Client: The surface the binder covers is the end of one helix and the loop after it, plus a second patch formed by short stretches of two neighbouring helices. It belongs to the target, an XRE-family transcriptional regulator from the Terrabacteria group, possibly a single domain of it. The binder is a nanobody, and both chains are numbered sequentially.
Target sequence: MVGDVEVDGERLRRLRRERALSQQGLKRIAGVAQSTISELESGKRSAKLRTVRILAEALGVEPKELMKQTRARSSQASRRGTAAEG
Starting nanobody, the first parent sequence: QVQLVESGGGSVQAGGSLRLSCAASGVKGPIASYGWFRQAPGKQREFVAAINVDTSIAYYADSVKGRFTITRDNAKNTMYLQMDSLKPEDTAVYYCNAIGYGSSHRLYEYWGQGTQVTVSS

In silico complex, binder last:
């Protein structure tokens, strides 16, 4: 469970296709099973963070580009006292 | 080492056509794909087209689909981008790229130096 992340499957598929790679082609580079790539692209599973990093390196992108974005509304960055946080 | 050399850039009026070429030399390992990217001044580089070496299946950005065609000449290690119905928005430096298989977990990316395409209205 530690390190499981939700993958942006459509973005993974787009980045792979922009490099004209099949799922098997990406498997050959990344060492990630083709069934795992297929399931990630279709949104049927999450991945360990290590798996996301491997795929990102193979595709030449930052790992966060493969992750689903939550709505980016981190409330303010401050907290009172000795540490400010928002 | 792999070198990619683009040619065929230039200036044309809107509605015109250009054909870019990318010649690869020094290829010693398997190449997975060839592609074209472009960068207009002040903008991020963007994907245009790519072709898989083994399957010849091509992929295109939506902005160029139906107007641009990527092809490969197997005998010459040369890849082409036929650009028809050019628009001023297509003005950019066009870069050829190639994706090679690396050892573990990494693609090798090779890039050309770019060729300027200018489309005037």
């Amino acid at each position: 469970m530690v390190g499981d992340v939700e993958v942006d499957g459509e973005r993974l598929r787009r980045l792979r296709r922009e490099r004209a790679l099949s799922q098997q082609g990406l498997k050959r580079i990344a060492g990630v099973a083709q069934s795992t790539i297929s399931e990630l692209e279709s949104g049927k599973r999450s991945a360990k963070l290590r798996t996301v990093r491997i795929l990102a390196e193979a595709l030449g992108v930052e790992p966060k580009e493969l992750m689903k974005q939550t709505r980016a509304r981190s409330s303010q960055a401050s907290r009172r006292g000795t540490a400010a946080e928002g | 080492q792999v070198q990619l050399v683009e040619s065929g850039g230039g200036s044309v009026q809107a509605g015109g056509s250009l054909r870019l070429s990318c010649a690869a030399s020094g290829v010693k390992g398997p190449i997975a794909s060839y592609g074209w990217f472009r960068q207009a001044p002040g903008k991020q580089r963007e994907f245009v087209a790519a072709i898989n070496v083994d399957t010849s299946i091509a992929y295109y950005a939506d902005s160029v689909k139906g107007r641009f065609t990527i092809t490969r000449d197997n005998a010459k290690n040369t890849m082409y981008l036929q650009m028809d119905s050019l628009k001023p928005e297509d003005t950019a430096v066009y870069y050829c790229n190639a994706i090679g298989y690396g050892s573990s977990h990494r693609l090798y990316e090779y890039w050309g130096q770019g060729t300027q395409v200018t489309v005037s209205s």
What holds the two together at the outset?

Consultant: Structures and binding verdicts alike are computed here, the verdicts from scores of predicted interfaces; nothing is measured. In the starting model, the nanobody's first two CDRs sit over the target's Arg17 to Ala20. Ser33 hydrogen-bonds to the backbone of target Arg19, Asn52 does the same at Ala20, and Tyr59 lies against Arg17 and Ala20. From the framework, Phe47 rests on Glu18. CDR3 reaches the second patch: Tyr101 and Leu107 touch Ile29, His105 hydrogen-bonds at Ile29 and Ala30, and Arg106 forms a salt bridge with Glu57. A variant replaces the parent sequence only if it is predicted to bind better.

Client: Take CDR2 and CDR3 together: Tyr59→Phe + Arg106→Ala. One removes a hydroxyl, the other a charge. How does the pair fare?

Consultant: Tyr59→Phe + Arg106→Ala is predicted to bind worse than the parent sequence. Arg106 had its salt bridge with target Glu57, and alanine cannot form one, which may contribute. The variant's pose is too uncertain to read new contacts, and the pair doesn't show which substitution matters more.

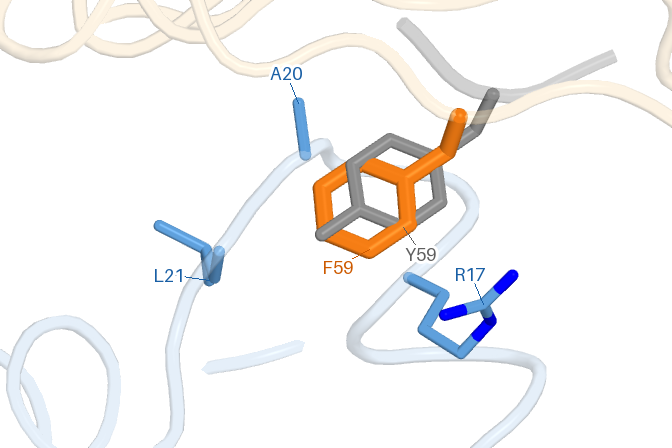
Tyr59→Phe in close-up, with the old side chain gray, the new one orange and target residues Arg17, Ala20 and Leu21 blue. Dashes in these pictures mark polar contacts in a single prediction; only those that persist from model to model count as bonds in the text.

Client: And Ile51→Leu + Tyr59→Ile, both in CDR2?

Consultant: Ile51→Leu + Tyr59→Ile is predicted to be strongly deleterious. Ile51 has only a faint contact with target Ala20, whereas Tyr59 covers Arg17 and Ala20. Isoleucine has neither the aromatic ring nor the hydroxyl of tyrosine, a plausible reason for the drop, though the two changes are not separated. The model does not settle on a dependable pose.

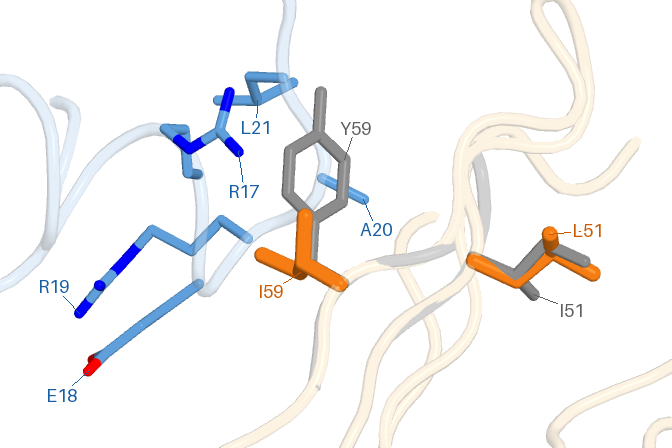
Tyr59→Ile and Ile51→Leu laid onto the earlier design's pose, near target residues Arg17, Glu18, Arg19, Ala20 and Leu21.

Client: Now Ala32→Pro in CDR1 with Tyr59→His in CDR2.

Consultant: Ala32→Pro + Tyr59→His is also predicted to bind far worse. Ala32 only grazes target Leu21 in the parent sequence, while Tyr59 has the broader contact with Arg17 and Ala20. Proline restricts the backbone and histidine is a smaller ring than tyrosine, so either could be to blame. The new interface is not predicted clearly enough to choose.

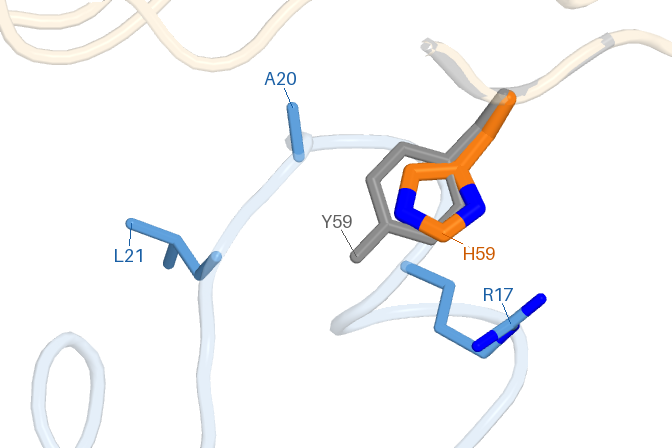
Tyr59→His laid onto the earlier design's pose, beside target residues Arg17, Ala20 and Leu21.

Client: What about one change in CDR1, Ser33→Tyr?

Consultant: Ser33→Tyr is predicted to be strongly deleterious, and here a single substitution carries the whole effect. Serine's side chain hydrogen-bonds to the backbone of target Arg19. Tyrosine keeps a hydroxyl but is much bulkier, so it probably doesn't fit in the same space. No reliable contacts can be read for it.

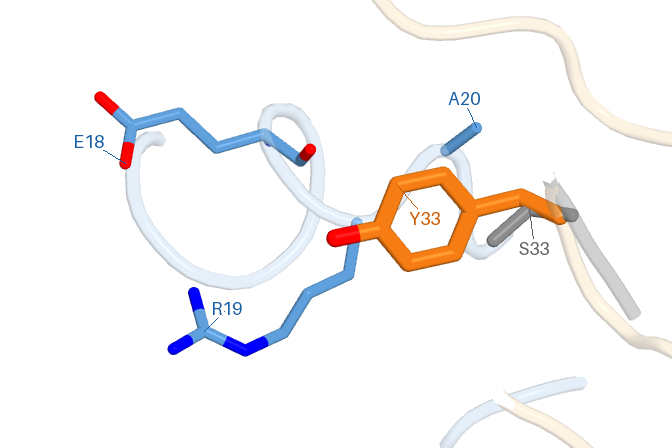
Ser33→Tyr laid onto the earlier design's pose, with target residues Glu18, Arg19 and Ala20.

Client: Moving to CDR3: Ile99→His + His105→Arg. Ile99 has no steady contact with the target, but His105 has hydrogen bonds at Ile29 and Ala30.

Consultant: Ile99→His + His105→Arg is predicted to bind better, so both substitutions enter the parent sequence. The new His99 lies against target Arg19. Arg105 gives up the hydrogen bonds of His105 and makes only loose contact around Ile29 to Gly31 and Ala58. The pose shifts as well: Tyr101 leaves target Arg28 and Leu107 leaves Ala58. The gain at His99 is the likelier source of the benefit, but the two were never tried apart.

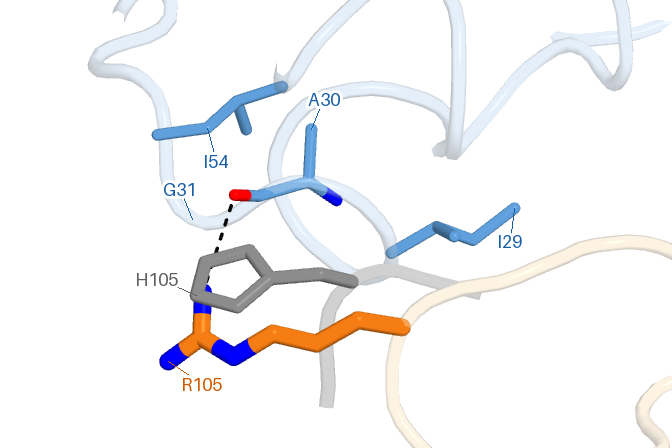
His105→Arg in close-up, with target residues Ile29, Ala30, Gly31 and Ile54.

Client: From that new parent sequence, CDR2 again: Ala50→Met.

Consultant: Ala50→Met is predicted to bind far worse. Ala50 sits directly on target Ala20, small residue against small residue. Methionine is much longer, and crowding is the likely problem. The variant has no trustworthy pose to confirm it.

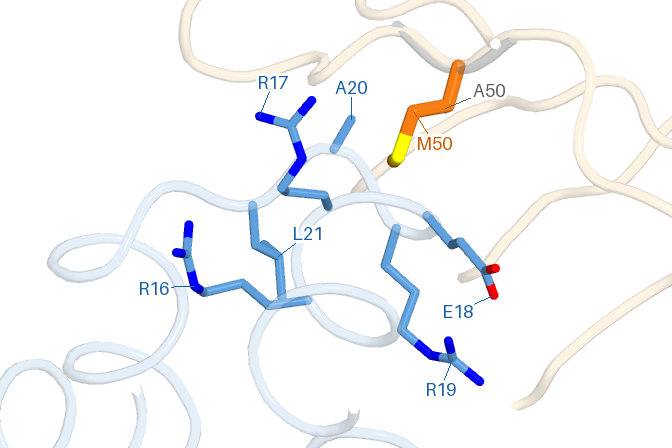
Ala50→Met laid onto the earlier design's pose, near target residues Arg16, Arg17, Glu18, Arg19, Ala20 and Leu21.

Client: Tyr101→Gly next. It strips a whole aromatic side chain from CDR3, one that touches target Ile29.

Consultant: Tyr101→Gly is predicted to be neutral, and the parent sequence is kept. The contact with target Ile29 disappears, yet Ser33 now also lies against Arg19, which may offset the loss. In this model, at least, the tyrosine adds little.

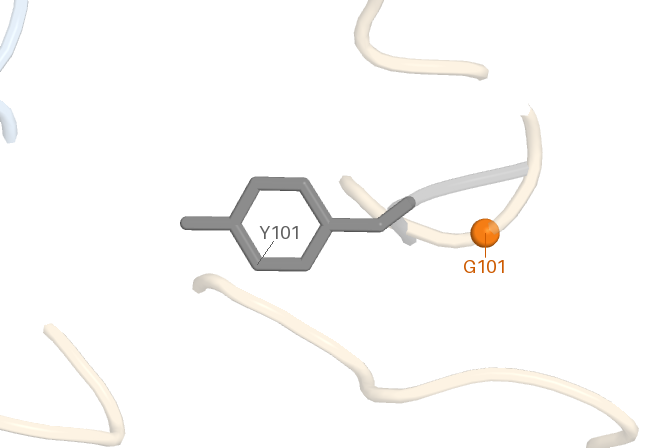
Tyr101→Gly in close-up, the old binder laid onto the new pose, with no target residue close enough to be drawn.

Client: Back to CDR1 with Ser33→His, another polar side chain.

Consultant: Ser33→His is predicted to be strongly deleterious. Histidine can hydrogen-bond, but it is larger than the serine that bonds to the backbone of target Arg19. As with tyrosine at this position, size is the simplest explanation. The predicted pose is again too unsure to show what replaces the lost contact.

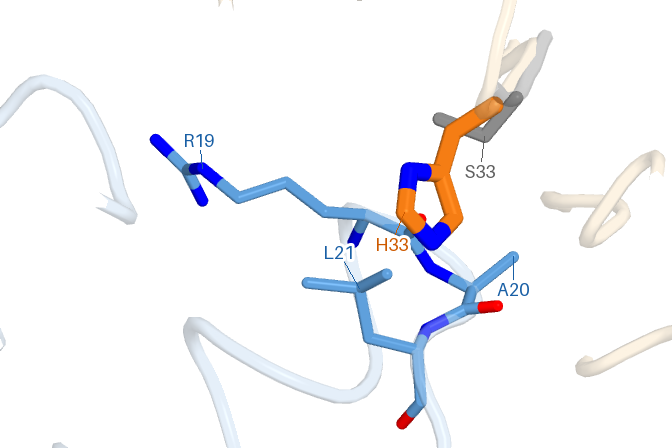
Ser33→His laid onto the earlier design's pose, with target residues Arg19, Ala20 and Leu21.

Client: Tyr59 has so far changed only alongside something else. What does Tyr59→Leu do alone?

Consultant: Tyr59→Leu is predicted to bind far worse, and this time nothing else shares the blame. Tyr59 lies across target Arg17 and Ala20. Leucine is greasy but has no ring and no hydroxyl, so hydrophobicity alone seems not to be enough here. Its own contacts can't be read with confidence.

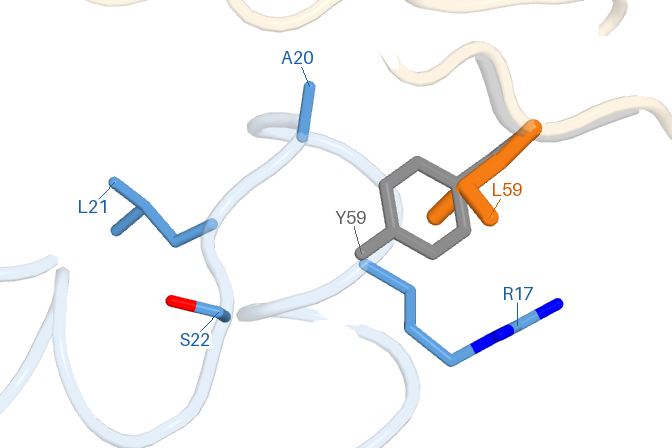
Tyr59→Leu laid onto the earlier design's pose, beside target residues Arg17, Ala20, Leu21 and Ser22.

Client: In CDR3, Leu107→Arg puts a long, charged side chain where a greasy one touches target Ile29.

Consultant: Leu107→Arg is predicted to be deleterious. Leu107 loses its contact with Ile29 and its backbone pairing with target Ala58, and Arg107 merely brushes Leu59 and Gly60. Arg106 also comes away from Glu57. Tyr59 gains Leu21 and the backbone of Tyr60 bonds to Arg17, but these don't make up the difference. A charged side chain probably suits this greasy spot poorly.

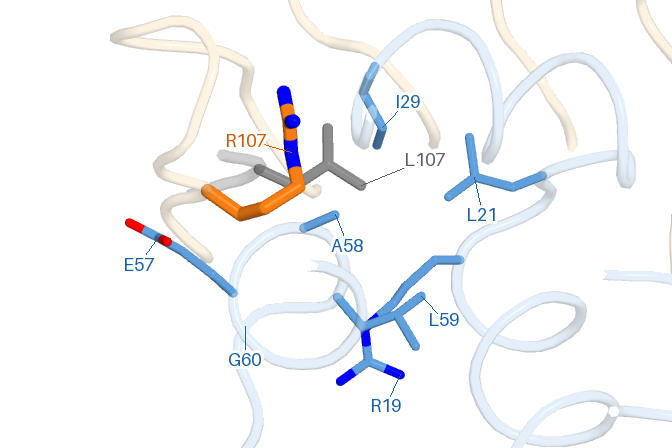
Leu107→Arg in close-up, with target residues Arg19, Leu21, Ile29, Glu57, Ala58, Leu59 and Gly60.

Client: Glu109→Tyr, also in CDR3, swaps a negative charge for an aromatic ring. The glutamate has only a slight contact with target Arg19.

Consultant: Glu109→Tyr is predicted to bind far worse. The slight contact with Arg19 gives way to an equally slight one with target Gly60. Losing a negative charge near an arginine may hurt, but contacts this weak don't account for so large a drop.

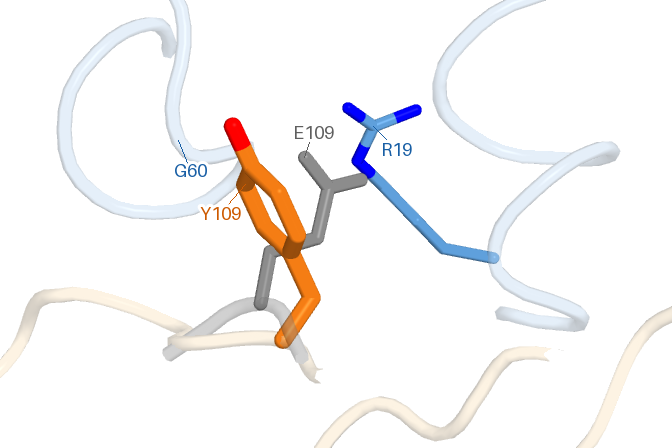
Glu109→Tyr in close-up, with target residues Arg19 and Gly60.

Client: Then Tyr59→Phe returns, now with Leu107→Asn.

Consultant: Tyr59→Phe + Leu107→Asn is predicted to be strongly deleterious. It puts at risk both Tyr59's contact with target Arg17 and Ala20 and Leu107's with Ile29 and Ala58. Asparagine is polar where leucine is greasy, which may be part of the cost. No clear pose emerges, and the shares can't be divided.

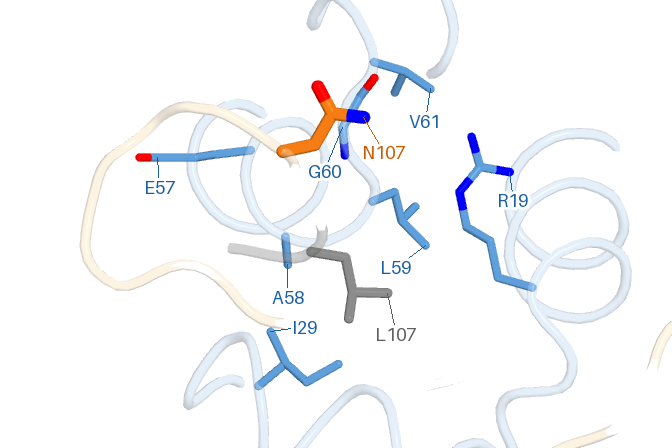
Leu107→Asn laid onto the earlier design's pose, near target residues Arg19, Ile29, Glu57, Ala58, Leu59, Gly60 and Val61.

Client: Ser33→Arg + Tyr59→Ser changes CDR1 and CDR2 at once. What happens?

Consultant: Ser33→Arg + Tyr59→Ser is predicted to bind far worse. The first places a bulky positive charge beside target Arg19, and the second shrinks the side chain that covers Arg17 and Ala20. Either is a credible cause, but the pair leaves them tangled, and the interface is not confidently modelled.

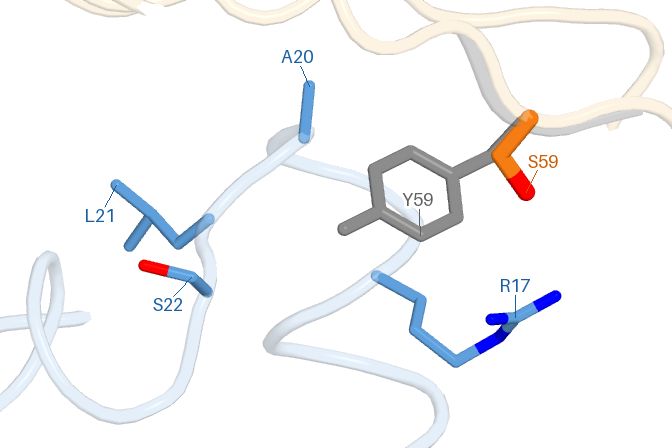
Tyr59→Ser laid onto the earlier design's pose, with target residues Arg17, Ala20, Leu21 and Ser22.

Client: Ile51→Leu + Ile57→Gly touches two CDR2 residues that only skim target Ala20.

Consultant: Ile51→Leu + Ile57→Gly is predicted to be deleterious. Leu51 keeps the same faint touch on Ala20, while Gly57, with no side chain, loses its own. Such small changes in contact don't really explain the result, and it can't be assigned to either substitution.

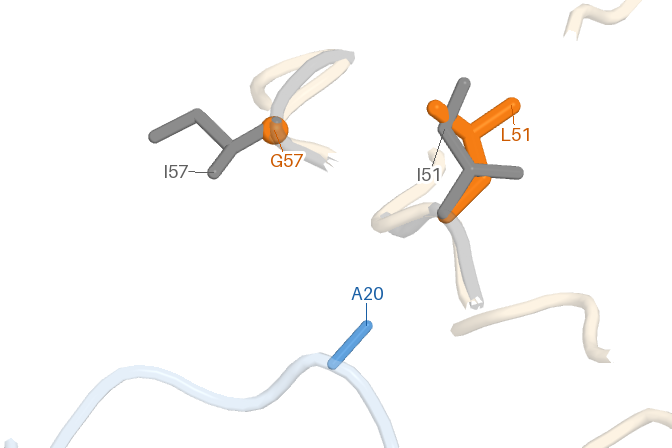
Ile51→Leu and Ile57→Gly, the old binder laid onto the new pose, beside target residue Ala20.

Client: Ala32→Leu, in CDR1, enlarges a side chain that has no steady contact in the parent sequence.

Consultant: Ala32→Leu is predicted to be beneficial, and it joins His99 and Arg105 in the parent sequence. Leu32 now lies against target Leu21, a natural match of two greasy side chains. The pose shifts too: Ser33 adds contact with Arg19, and Tyr59 reaches Leu21 and hydrogen-bonds to the backbone of Ser22. In exchange, Tyr101 and Leu107 leave Ile29 and Arg106 leaves Glu57.

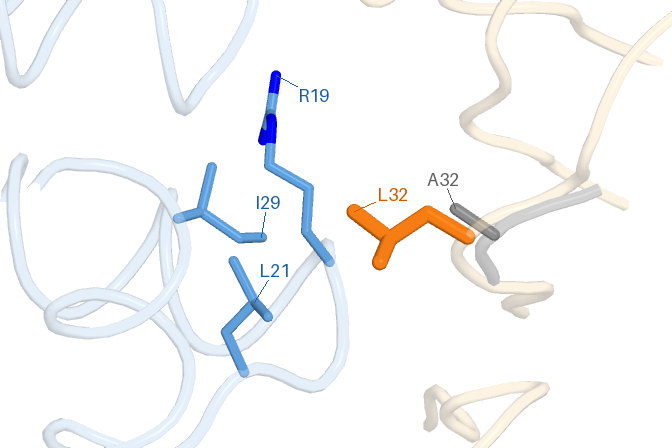
Ala32→Leu, the old binder laid onto the new pose, with target residues Arg19, Leu21 and Ile29.

Client: With that as the parent sequence, consider Glu109→Leu + Tyr110→Asn. Glu109 now sits near target Glu18, a like charge, and Tyr110 has no steady contact.

Consultant: Glu109→Leu + Tyr110→Asn is predicted to bind far worse, even though it removes that like-charge pairing. Leu109 just grazes target Gly60, and Asn110 touches nothing steadily. The pose moves: Ser33 no longer lies against Arg19, Phe37 leaves Glu18, and Tyr59 loses its hydrogen bond to the backbone of Leu21. Tyr101 regains Arg28 and Ile29, which doesn't compensate. Which substitution drives this is unclear.

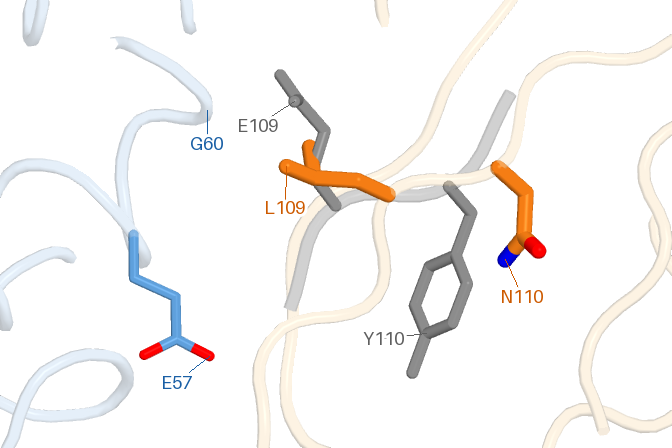
Glu109→Leu and Tyr110→Asn, the old binder laid onto the new pose, with target residues Glu57 and Gly60.

Client: Ser33→Thr + Tyr110→Ala includes the mildest change yet at Ser33, since threonine keeps the hydroxyl.

Consultant: Ser33→Thr + Tyr110→Ala is predicted to be strongly deleterious. Ser33 both bonds to the backbone of target Arg19 and lies against it. Threonine's extra methyl group may be too much there, but Tyr110→Ala could contribute, and the uncertain pose can't separate them.

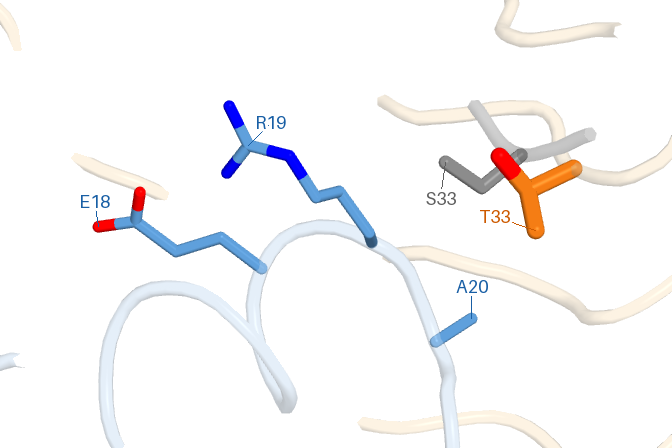
Ser33→Thr in close-up, with target residues Glu18, Arg19 and Ala20.

Client: And Ser33→Pro by itself?

Consultant: Ser33→Pro is predicted to bind far worse. Proline has no hydroxyl, so its side chain cannot replace serine's hydrogen bond to the backbone of target Arg19. That loss is a likely reason, although the variant's own interface is not clearly resolved.

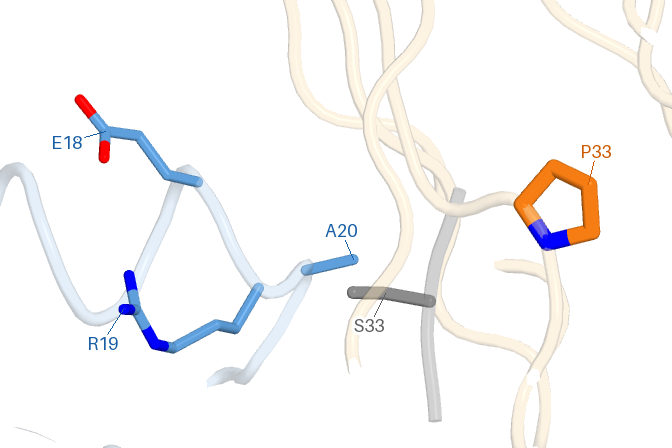
Ser33→Pro laid onto the earlier design's pose, with target residues Glu18, Arg19 and Ala20.

Client: Ile51→Tyr + Tyr59→Asn, then, both in CDR2.

Consultant: Ile51→Tyr + Tyr59→Asn is predicted to be strongly deleterious. Tyr51 skims target Ala20 just as Ile51 does. Asn59 holds on to Arg17, including a hydrogen bond to its backbone, but loses Ala20, Leu21 and the bonds to the backbone of Leu21 and Ser22. Asparagine is probably too small to span that stretch. Renewed contacts from Tyr101 to Ile29 and Arg106 to Glu57 don't rescue it.

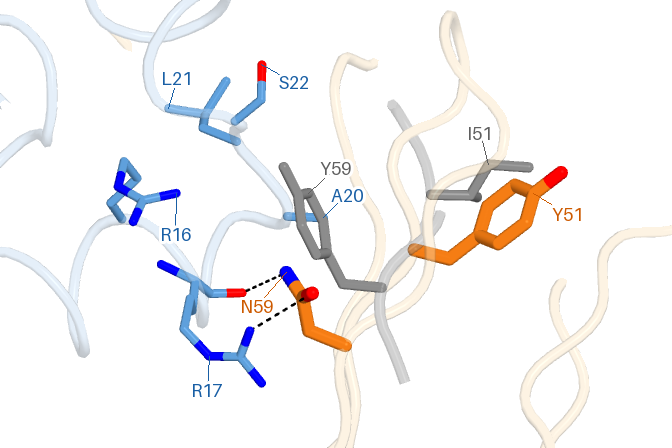
Tyr59→Asn and Ile51→Tyr in close-up, with target residues Arg16, Arg17, Ala20, Leu21 and Ser22.

Client: Which design comes out on top?

Consultant: The parent sequence carrying Ala32→Leu, Ile99→His and His105→Arg. It is predicted to bind far better than the starting nanobody, through an interface modelled with moderate confidence; whether it really binds is unknown.
Final nanobody: QVQLVESGGGSVQAGGSLRLSCAASGVKGPILSYGWFRQAPGKQREFVAAINVDTSIAYYADSVKGRFTITRDNAKNTMYLQMDSLKPEDTAVYYCNAHGYGSSRRLYEYWGQGTQVTVSS

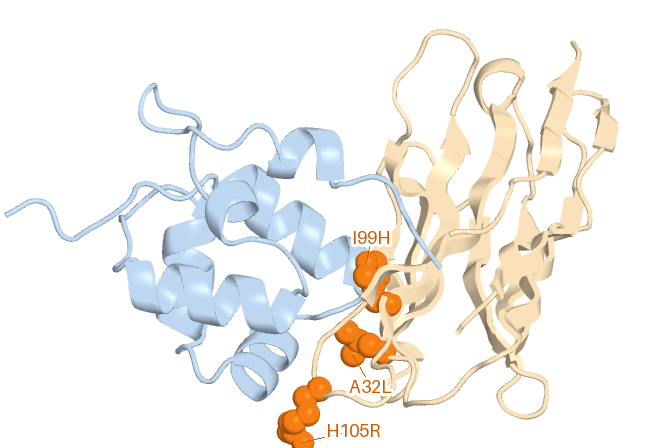
The whole final complex, target pale blue and binder pale orange, with the side chains that differ from the start, at positions 32, 99 and 105, as orange spheres.

Client: So what does this target want from a binder?

Consultant: The predictions favor a close fit over target Arg17 to Ser22. Binder position 33 calls for a small side chain with a hydroxyl: tyrosine, histidine and proline each fail there alone, and arginine and threonine fail in pairs. Position 50 should stay small against Ala20. Position 59 favors tyrosine, with both its ring and its hydroxyl. Leucine alone is predicted to be far worse, and every other replacement tried there, always in a pair, also loses ground.

Position 32 rewards a greasy side chain that meets Leu21. Histidine at 99, against Arg19, looks useful, but it arrived together with Arg105, so its share is unproven. Position 107 favors leucine; arginine is predicted to be worse, and asparagine fared badly in a pair. Glutamate at 109 is best left alone: tyrosine is predicted to be far worse by itself, as is leucine in a pair, though the contacts don't say why. Positions 51 and 57 touch the target only faintly and were never tested singly, so caution is all they support. Tyr101 looks dispensable, at least in the model where it was removed.

The things to avoid, then, are bulk at 33 and 50, a smaller or ringless side chain at 59, and polar or charged groups at 107.